# Designing an antibody against an Hpt domain-containing protein

The target is an Hpt domain-containing protein from Phenylobacterium, possibly just one domain of it. Its binding site combines two separate stretches of sequence, each contributing a loop and neighboring helical residues.

Target sequence: MDDALVEVRRQFRQRCSGDLRALRSAMREPRGIAATSFQTMVHRISGIAGTLGFPELGAAAVEVDRDFSRDAEISLAGLQRLEIALAEVAEPPGDLSAR

Starting antibody Fv: VH: QVQLPESGPRLVKPSETLSLTCSVSGEINSSPSSHWTWIRQHPGKGLEWIGNIRLNGNTNYSPSLKTRLTISIDTSKNQFYLRLNSATAADTAVYYCARLTFLYTGPPDYDRSRIVWGQGTTVTVSS VL: DIVMTQSPLSLPVTPGEPASISCRSSQSLLDDDGLNVLDWYLQKPGQSPQLLIYLASNRESGVPDRFSGSGSGTYFTLKISRVEAEDVGVYYCMQTLQWPFTFGQGTKVEIK

This is the structural model for those sequences.
């Protein structure tokens, strides 16, 4: 039971490393934050991060996810908040050993 | 409606720095995903993208110009700037500032981009 | 860099006749969502460029329906079904798929 939750959290952290690279790429590319793949990534994080014990990442993703309406621009502050939160979660597994 | 008047010296001597200012009529902070852009048009030739800057300071520069090029932004003045060092006659052009915004994808009947051009200012590089 | 090549570079027209301008890119302009990231601009004499067509085939608000865009991948066409005197100027295709942004050389449309 506890081992399964630890493994799910570990897999989520490893996926966050890929998500962080994708976010940074999207922020550099001309149309990256407009891409469907970026929107899908943010939506997925917004749906699960809080329940896995990453509430700041979840909150940052919810804010960005809310801005995906056709009339809303995603704020750079929101993107930066998401980037910082992703970086904190995606740190090497050794950082989790300091509990 | 955003307006983007360009200003700066219209005559620049060779080897000196070409410096232009784009004044944004609205608040730059209200367009947080925009690329604040410089484009130029050479006499008798076409348009050339020079570079842009975003509110976080990230820049993208034309590879042919990047060693001489600086674009900067001052949100408190609602201005962004072009500096092109070591000017030559090849830099003689009409210079435009522009706001380029790429909106989220959706149905084809949505506005996908918002592009606002300045009026352009002619800069001549000559002795 | 994505090279954009327009044809023709000069297009004399008679009002009421159709006109067609092509734009070829050195690489595909399809993005990951299957959109063709190719825009068409008109620069009327003494004016800033104005957007006509975005994403290959979508007319910008206020653009007359005599303008239409088509094409995909590396080959694109702008058509004017019946040219009017106010359509004179230089037409540019532009890609914003990747840095650096690049334009075609321009097609000068003028009354003959």

Residues are numbered sequentially along each chain, without an antibody numbering scheme. Every structure and effect described here comes from computational prediction rather than measurement. Each trial modifies the current lead, the best design so far, and is compared with it.

## Trial 1

Problem: Heavy-chain Tyr110 grazes target Arg70, while light-chain Asp33 in CDR-L1 rests against target Thr36, hydrogen-bonding to its backbone and side chain. What does heavy-chain Y110F + light-chain D33T do?

Solution: Predicted affinity falls sharply, and the starting design stays. No reliable bound structure emerges, and neither substitution can be blamed individually.

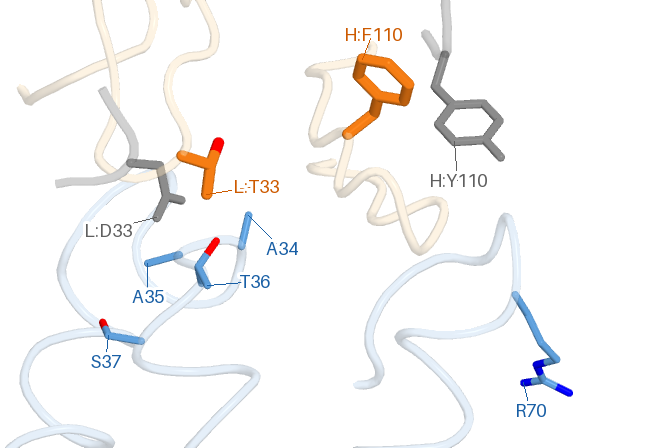
Light-chain D33T + heavy-chain Y110F near target Thr36 and Arg70, with old side chains gray, new ones orange and target residues blue. Throughout, dashed lines are the polar contacts of just the one model drawn; the discussion ignores those that don't recur across predictions.

## Trial 2

Problem: What happens with light-chain D33S alone, replacing the aspartate that hydrogen-bonds to target Thr36?

Solution: The substitution is computed to be strongly unfavorable. The complex cannot be modelled confidently, but serine may be too short to reproduce the carboxylate's bonds.

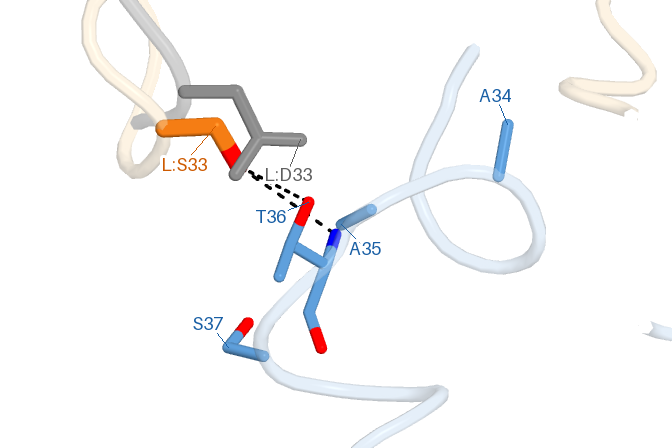
Light-chain D33S beside target Ala34 through Ser37.

## Trial 3

Problem: Heavy-chain Tyr104 in CDR-H3 lies against target Ala34, Phe68 and Ile74, and light-chain Asp33 holds target Thr36. How does heavy-chain Y104R + light-chain D33N fare?

Solution: The pair is predicted to bind worse. Arg104 trades the tyrosine's packing for contact and a hydrogen bond with target Gln39. Asn33 keeps the Thr36 bonds and adds one to the target's Ala34 backbone, while light-chain Asp31 gains a salt bridge to target Arg31. Lost aromatic packing may outweigh these gains, though either substitution could be responsible.

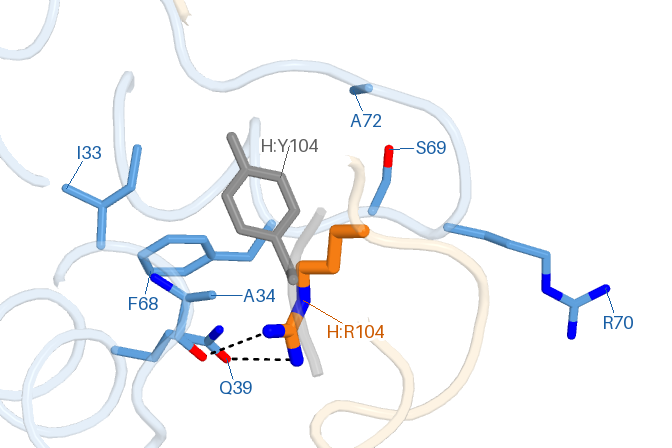
Heavy-chain Y104R among target Ala34, Gln39 and Phe68.

## Trial 4

Problem: Heavy-chain Ser30 in CDR-H1 only brushes target Glu73. What follows from S30D?

Solution: Computed binding goes up, making this the current lead. The antibody shifts, and Asp30 meets target Ser75 and forms a backbone-to-backbone hydrogen bond with target Leu76. Heavy-chain Asn29 and Ser31 gain bonds to target Glu73, which heavy-chain Pro32 leaves. Since its own bond uses the backbone, aspartate probably helps by repositioning the loop.

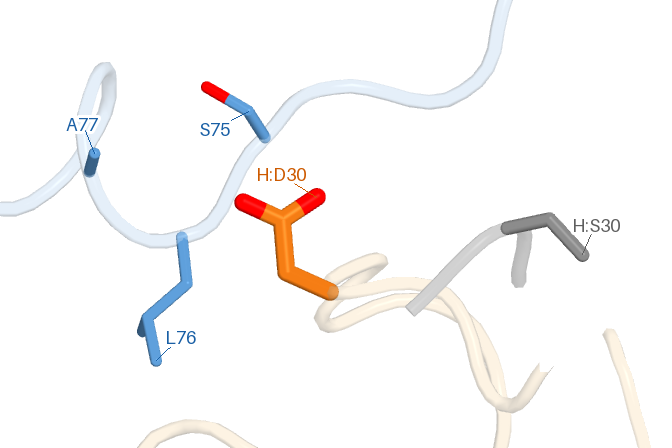
Heavy-chain S30D near target Ser75, Leu76 and Ala77, with the old binder overlaid on the new pose.

## Trial 5

Problem: Heavy-chain Asn56 in CDR-H2 sits against target Leu76. What does N56I do?

Solution: Predicted affinity is about the same, so Asn56 stays. Isoleucine reaches target Met27 as well as Leu76, but heavy-chain Asn29 and Asp30 lose their new contacts, plausibly cancelling the gain.

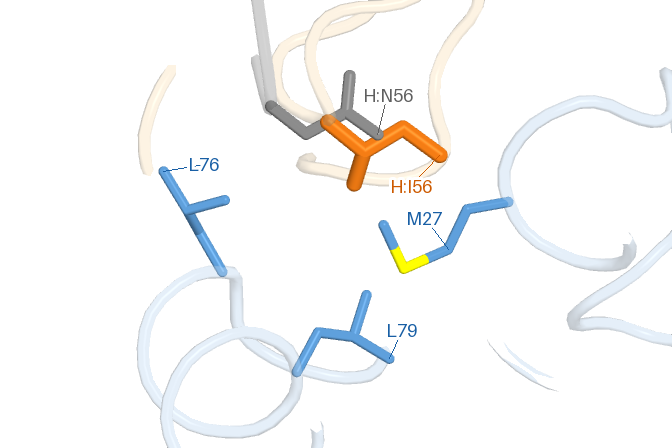
Heavy-chain N56I beside target Met27, Leu76 and Leu79.

## Trial 6

Problem: Heavy-chain Ser31 touches and hydrogen-bonds to target Glu73. How does S31Y compare?

Solution: Computed binding goes down. Tyrosine hardly reaches Glu73, the antibody moves, and heavy-chain Asn29 and Asp30 lose their bonds to the target. The ring is probably too bulky for this polar network.

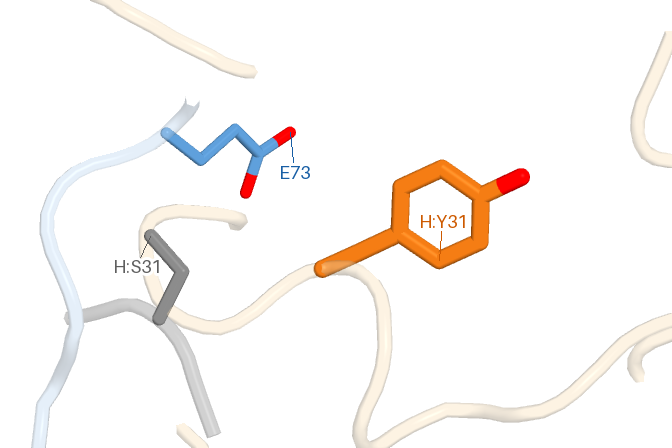
Heavy-chain S31Y near target Glu73, with the old binder overlaid on the new pose.

## Trial 7

Problem: Heavy-chain Phe102 in CDR-H3 leans on target Arg31, and light-chain Leu97 in CDR-L3 skims target Pro30. What comes of heavy-chain F102I + light-chain L97D?

Solution: Computed binding is essentially unchanged, and the pair is not kept. Both new residues make the same contacts as before, although three heavy-chain hydrogen bonds to the target disappear elsewhere. Packing against Arg31 may not require a ring.

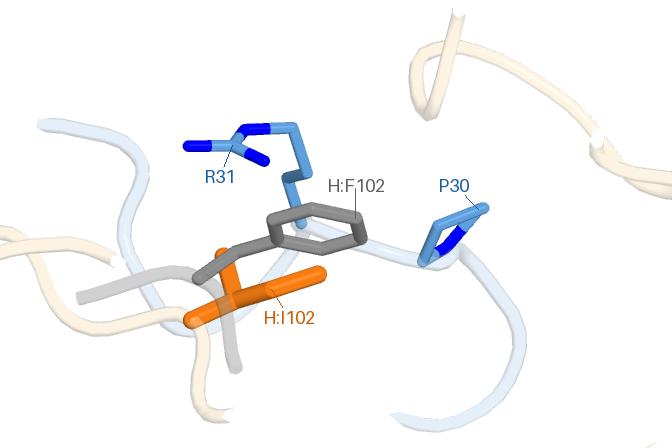
Heavy-chain F102I beside target Pro30 and Arg31.

## Trial 8

Problem: Light-chain Phe101 in CDR-L3 presses against target Pro30. What is the effect of F101Y?

Solution: The design is predicted to bind far worse. With no dependable structure, contacts cannot explain why; perhaps the added hydroxyl lacks room or a bonding partner.

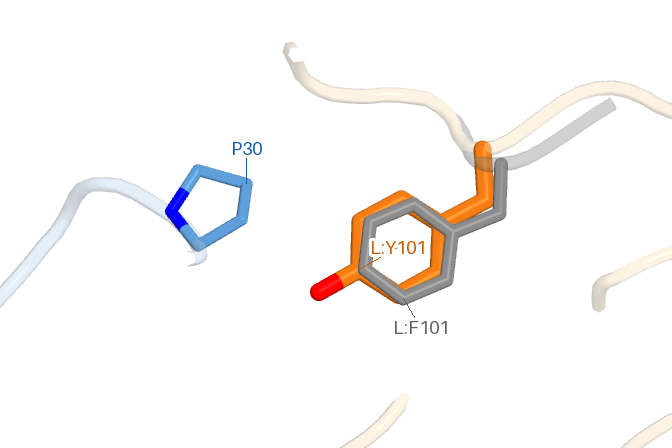
Light-chain F101Y beside target Pro30.

## Trial 9

Problem: Heavy-chain Asn58 in CDR-H2 lightly touches target Arg28, and light-chain Asp33 bonds to target Thr36. What does heavy-chain N58S + light-chain D33V yield?

Solution: Predicted affinity falls steeply, and the binding arrangement is uncertain. Valine's side chain cannot hydrogen-bond, making it the likelier cause, but N58S is not tested separately.

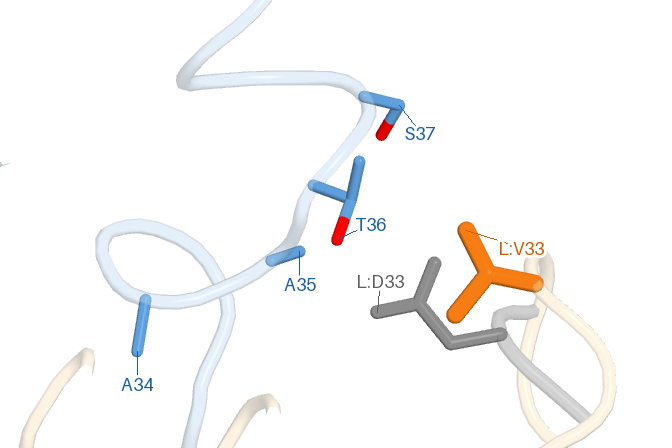
Light-chain D33V near target Ala34 through Ser37.

## Trial 10

Problem: Light-chain D33M puts a long, flexible side chain where aspartate bonds to target Thr36. How does it fare?

Solution: Methionine is computed to be highly unfavorable. No trustworthy complex results, and its largely nonpolar side chain presumably cannot replace the carboxylate as a hydrogen-bond acceptor.

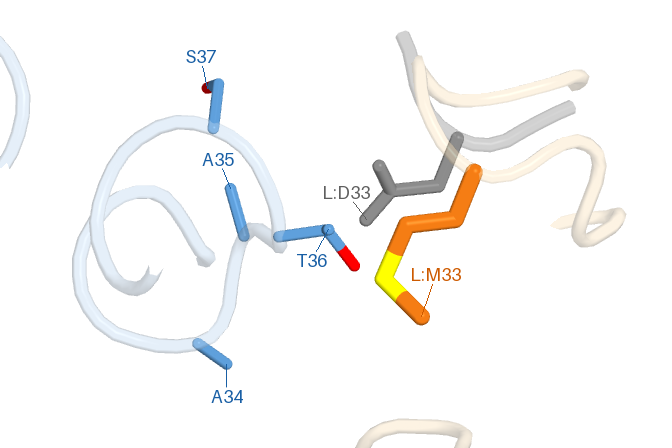
Light-chain D33M near target Ala34 through Ser37.

## Trial 11

Problem: Heavy-chain Leu55 in CDR-H2 makes marginal contact with target Leu76. What does L55D do?

Solution: Predicted affinity falls. Contact with Leu76 stays marginal, while heavy-chain Asn29 and Ser31 lose contacts with target Glu73, and heavy-chain His35 loses its bond to the target's Pro30 backbone. A charge probably suits this nonpolar neighborhood poorly.

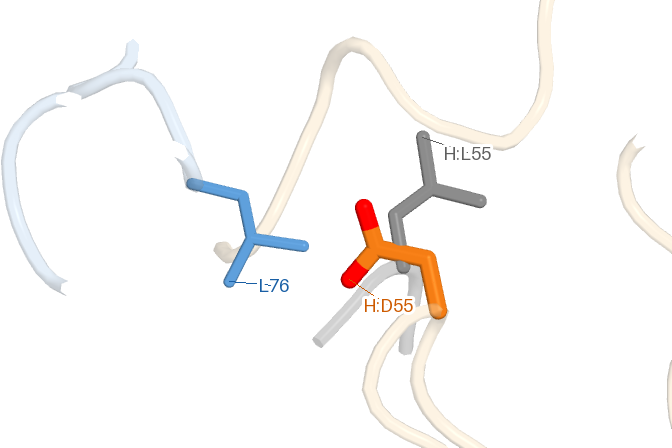
Heavy-chain L55D beside target Leu76.

## Trial 12

Problem: Light-chain D33H places a polar ring where aspartate bonds to target Thr36. What is the result?

Solution: Computed binding goes down by a wide margin. Histidine still bonds to Thr36, adds a bond to the target's Ala34 backbone and packs against Ala34 and Ala35. However, the antibody shifts, and heavy-chain Asn29 and Asp30 lose their contacts. Accommodating the ring seems to disturb the other side of the interface.

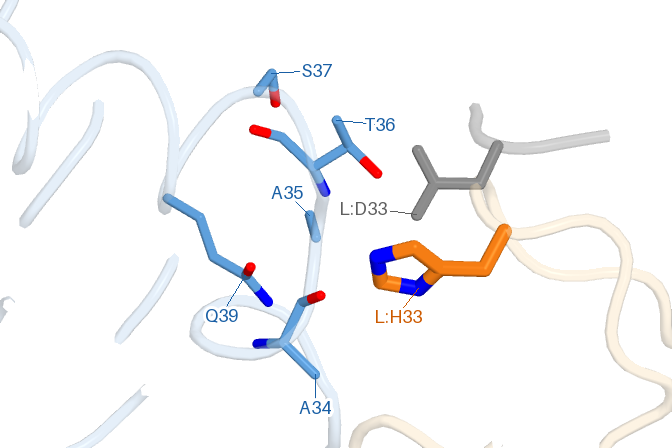
Light-chain D33H among target Ala34, Ala35, Thr36 and Gln39.

## Trial 13

Problem: Heavy-chain Asp30 engages target Ser75 and Leu76, and heavy-chain Tyr104 now lies against target Ala34, Gln39 and Phe68. How does D30L + Y104E compare?

Solution: This pair is predicted to bind much worse. Leu30 makes no lasting target contact. Glu104 keeps Ala34 and forms a salt bridge with target Arg31, but leaves Gln39 and Phe68. Losses at either position could explain the result.

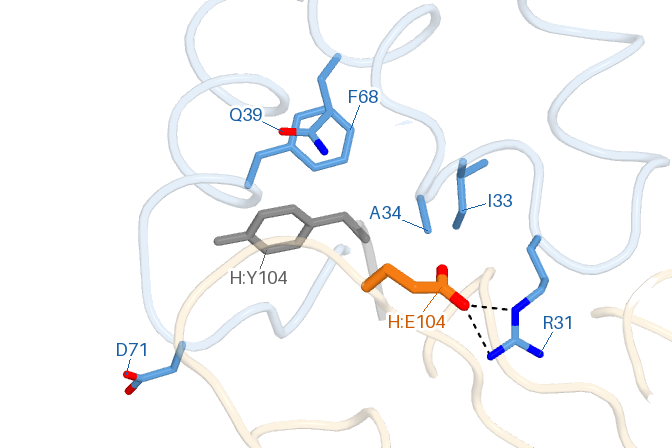
Heavy-chain Y104E among target Arg31, Ala34, Gln39 and Phe68.

## Trial 14

Problem: Heavy-chain Leu55 only grazes target Leu76. What does L55V do?

Solution: Predicted affinity rises, and L55V joins S30D in the current lead. Valine settles against Leu76, and heavy-chain Ser31 bonds to the target's Ile74 backbone, although heavy-chain Asp30 and Pro32 leave target Ser75. A compact nonpolar side chain appears to fit better than leucine or charged aspartate.

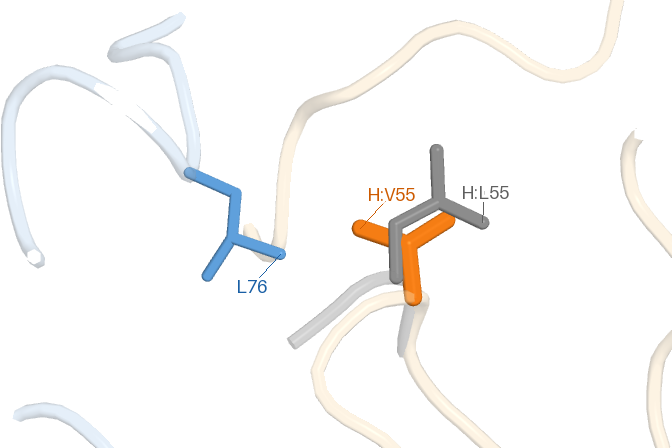
Heavy-chain L55V beside target Leu76.

## Trial 15

Problem: Heavy-chain Thr105 in CDR-H3 has no consistent target contact, while light-chain Phe101 rests on target Pro30. What follows from heavy-chain T105P + light-chain F101Y?

Solution: The combination is computed to be very unfavorable. Pro105 stays off the target, and Tyr101 scarcely meets Pro30. Light-chain Trp99 loses its bond to the target's Arg28 backbone, though light-chain Asp33 gains contact with target Ala35. Trial 8 suggests that tyrosine could suffice for the loss, but proline may contribute.

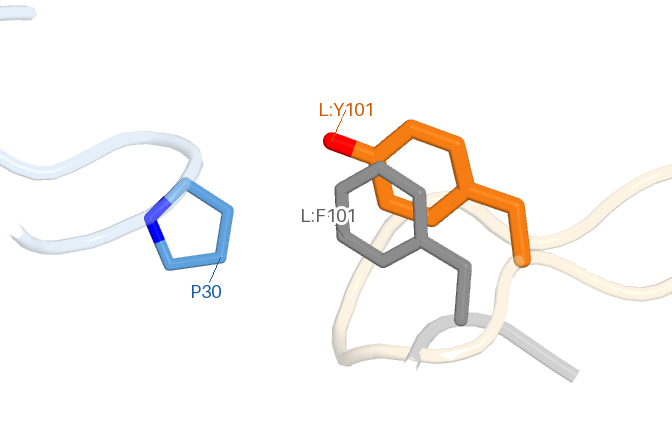
Light-chain F101Y next to target Pro30.

## Trial 16

Problem: Heavy-chain Thr105 makes no persistent contact with the target. What happens with T105D alone?

Solution: Computed binding goes down sharply. Aspartate makes no stable contact either, so the cause is probably indirect. Heavy-chain Asn29, Ser31 and His35 lose hydrogen bonds to the target, while heavy-chain Pro32 regains target Ser75. Threonine may help maintain the shape of CDR-H3.

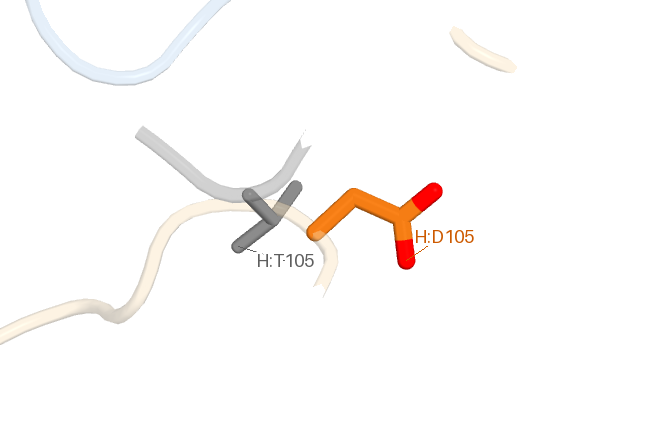
Heavy-chain T105D, with no target residue close enough to draw.

## Trial 17

Problem: Heavy-chain Pro32 in CDR-H1 now sits against target Ile33, Leu76 and Leu79, while heavy-chain Asp111 in CDR-H3 lacks a regular target contact. What does P32M + D111H do?

Solution: The pair is predicted to bind better and enters the current lead. Met32 packs against both leucines and bonds backbone to backbone with target Ile74, while His111 bonds to the target's Ala34 backbone. Heavy-chain Arg99 gains a salt bridge to target Glu73, and heavy-chain Asp30 and Ser33 gain bonds to the target backbone as three other hydrogen bonds disappear. Replacing proline frees a backbone NH, which may explain the Ile74 bond, but neither substitution can take sole credit.

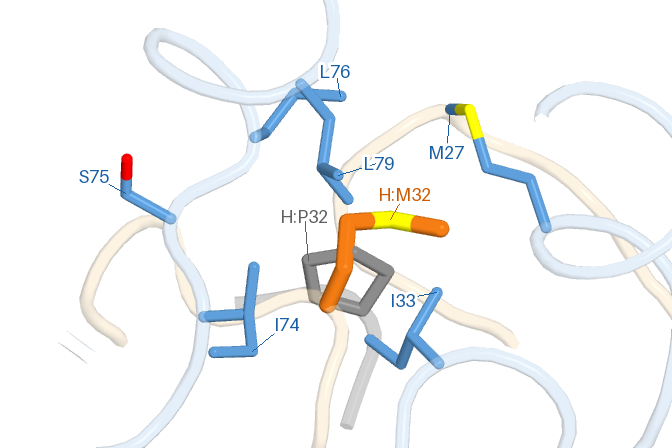
Heavy-chain P32M among target Ile33, Ile74, Leu76 and Leu79.

## The resulting design

The best design carries heavy-chain S30D + P32M + L55V + D111H with an unchanged light chain, and is predicted to bind far better than the start.

Final sequence: VH: QVQLPESGPRLVKPSETLSLTCSVSGEINDSMSSHWTWIRQHPGKGLEWIGNIRVNGNTNYSPSLKTRLTISIDTSKNQFYLRLNSATAADTAVYYCARLTFLYTGPPDYHRSRIVWGQGTTVTVSS VL: DIVMTQSPLSLPVTPGEPASISCRSSQSLLDDDGLNVLDWYLQKPGQSPQLLIYLASNRESGVPDRFSGSGSGTYFTLKISRVEAEDVGVYYCMQTLQWPFTFGQGTKVEIK

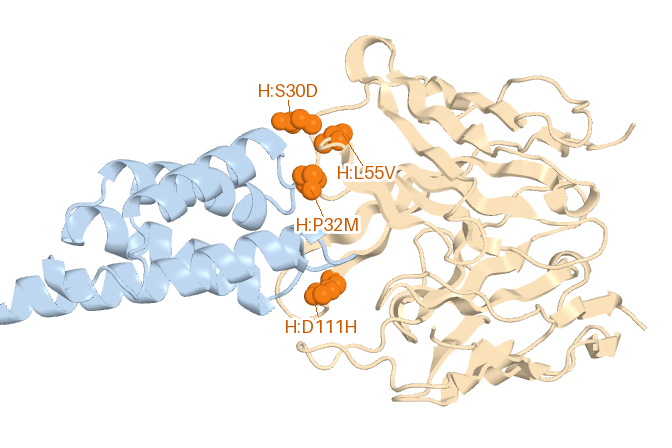
The final complex, with the target pale blue, the binder pale orange and side chains that differ from the start as orange spheres.

## What this target wants

Along target Glu73 to Leu79, the predictions favor backbone hydrogen bonds supported by nonpolar packing. In the heavy chain, this means Asp30 bonding to the target backbone, small polar serines at 31, 33 and 34 joining Arg99 around target Glu73, and Met32 and compact Val55 covering target Leu76. Met32 and His111 are supported only as a pair.

Across the rest of the site, they favor aromatic heavy-chain Tyr104 against target Ala34 and Phe68, light-chain Phe101 against target Pro30, and light-chain Asp33 as a short hydrogen-bond acceptor for target Thr36. Every design replacing that aspartate is predicted to bind worse, with the mildest loss in the one carrying similarly shaped asparagine.

The predictions argue against tyrosine at heavy-chain 31 or light-chain 101, and against aspartate at heavy-chain 55 or 105. Charged residues at heavy-chain 104 also look unpromising, although they appear only in paired substitutions. Judge any new contact by what happens across the whole modelled interface, since local gains often come with losses elsewhere.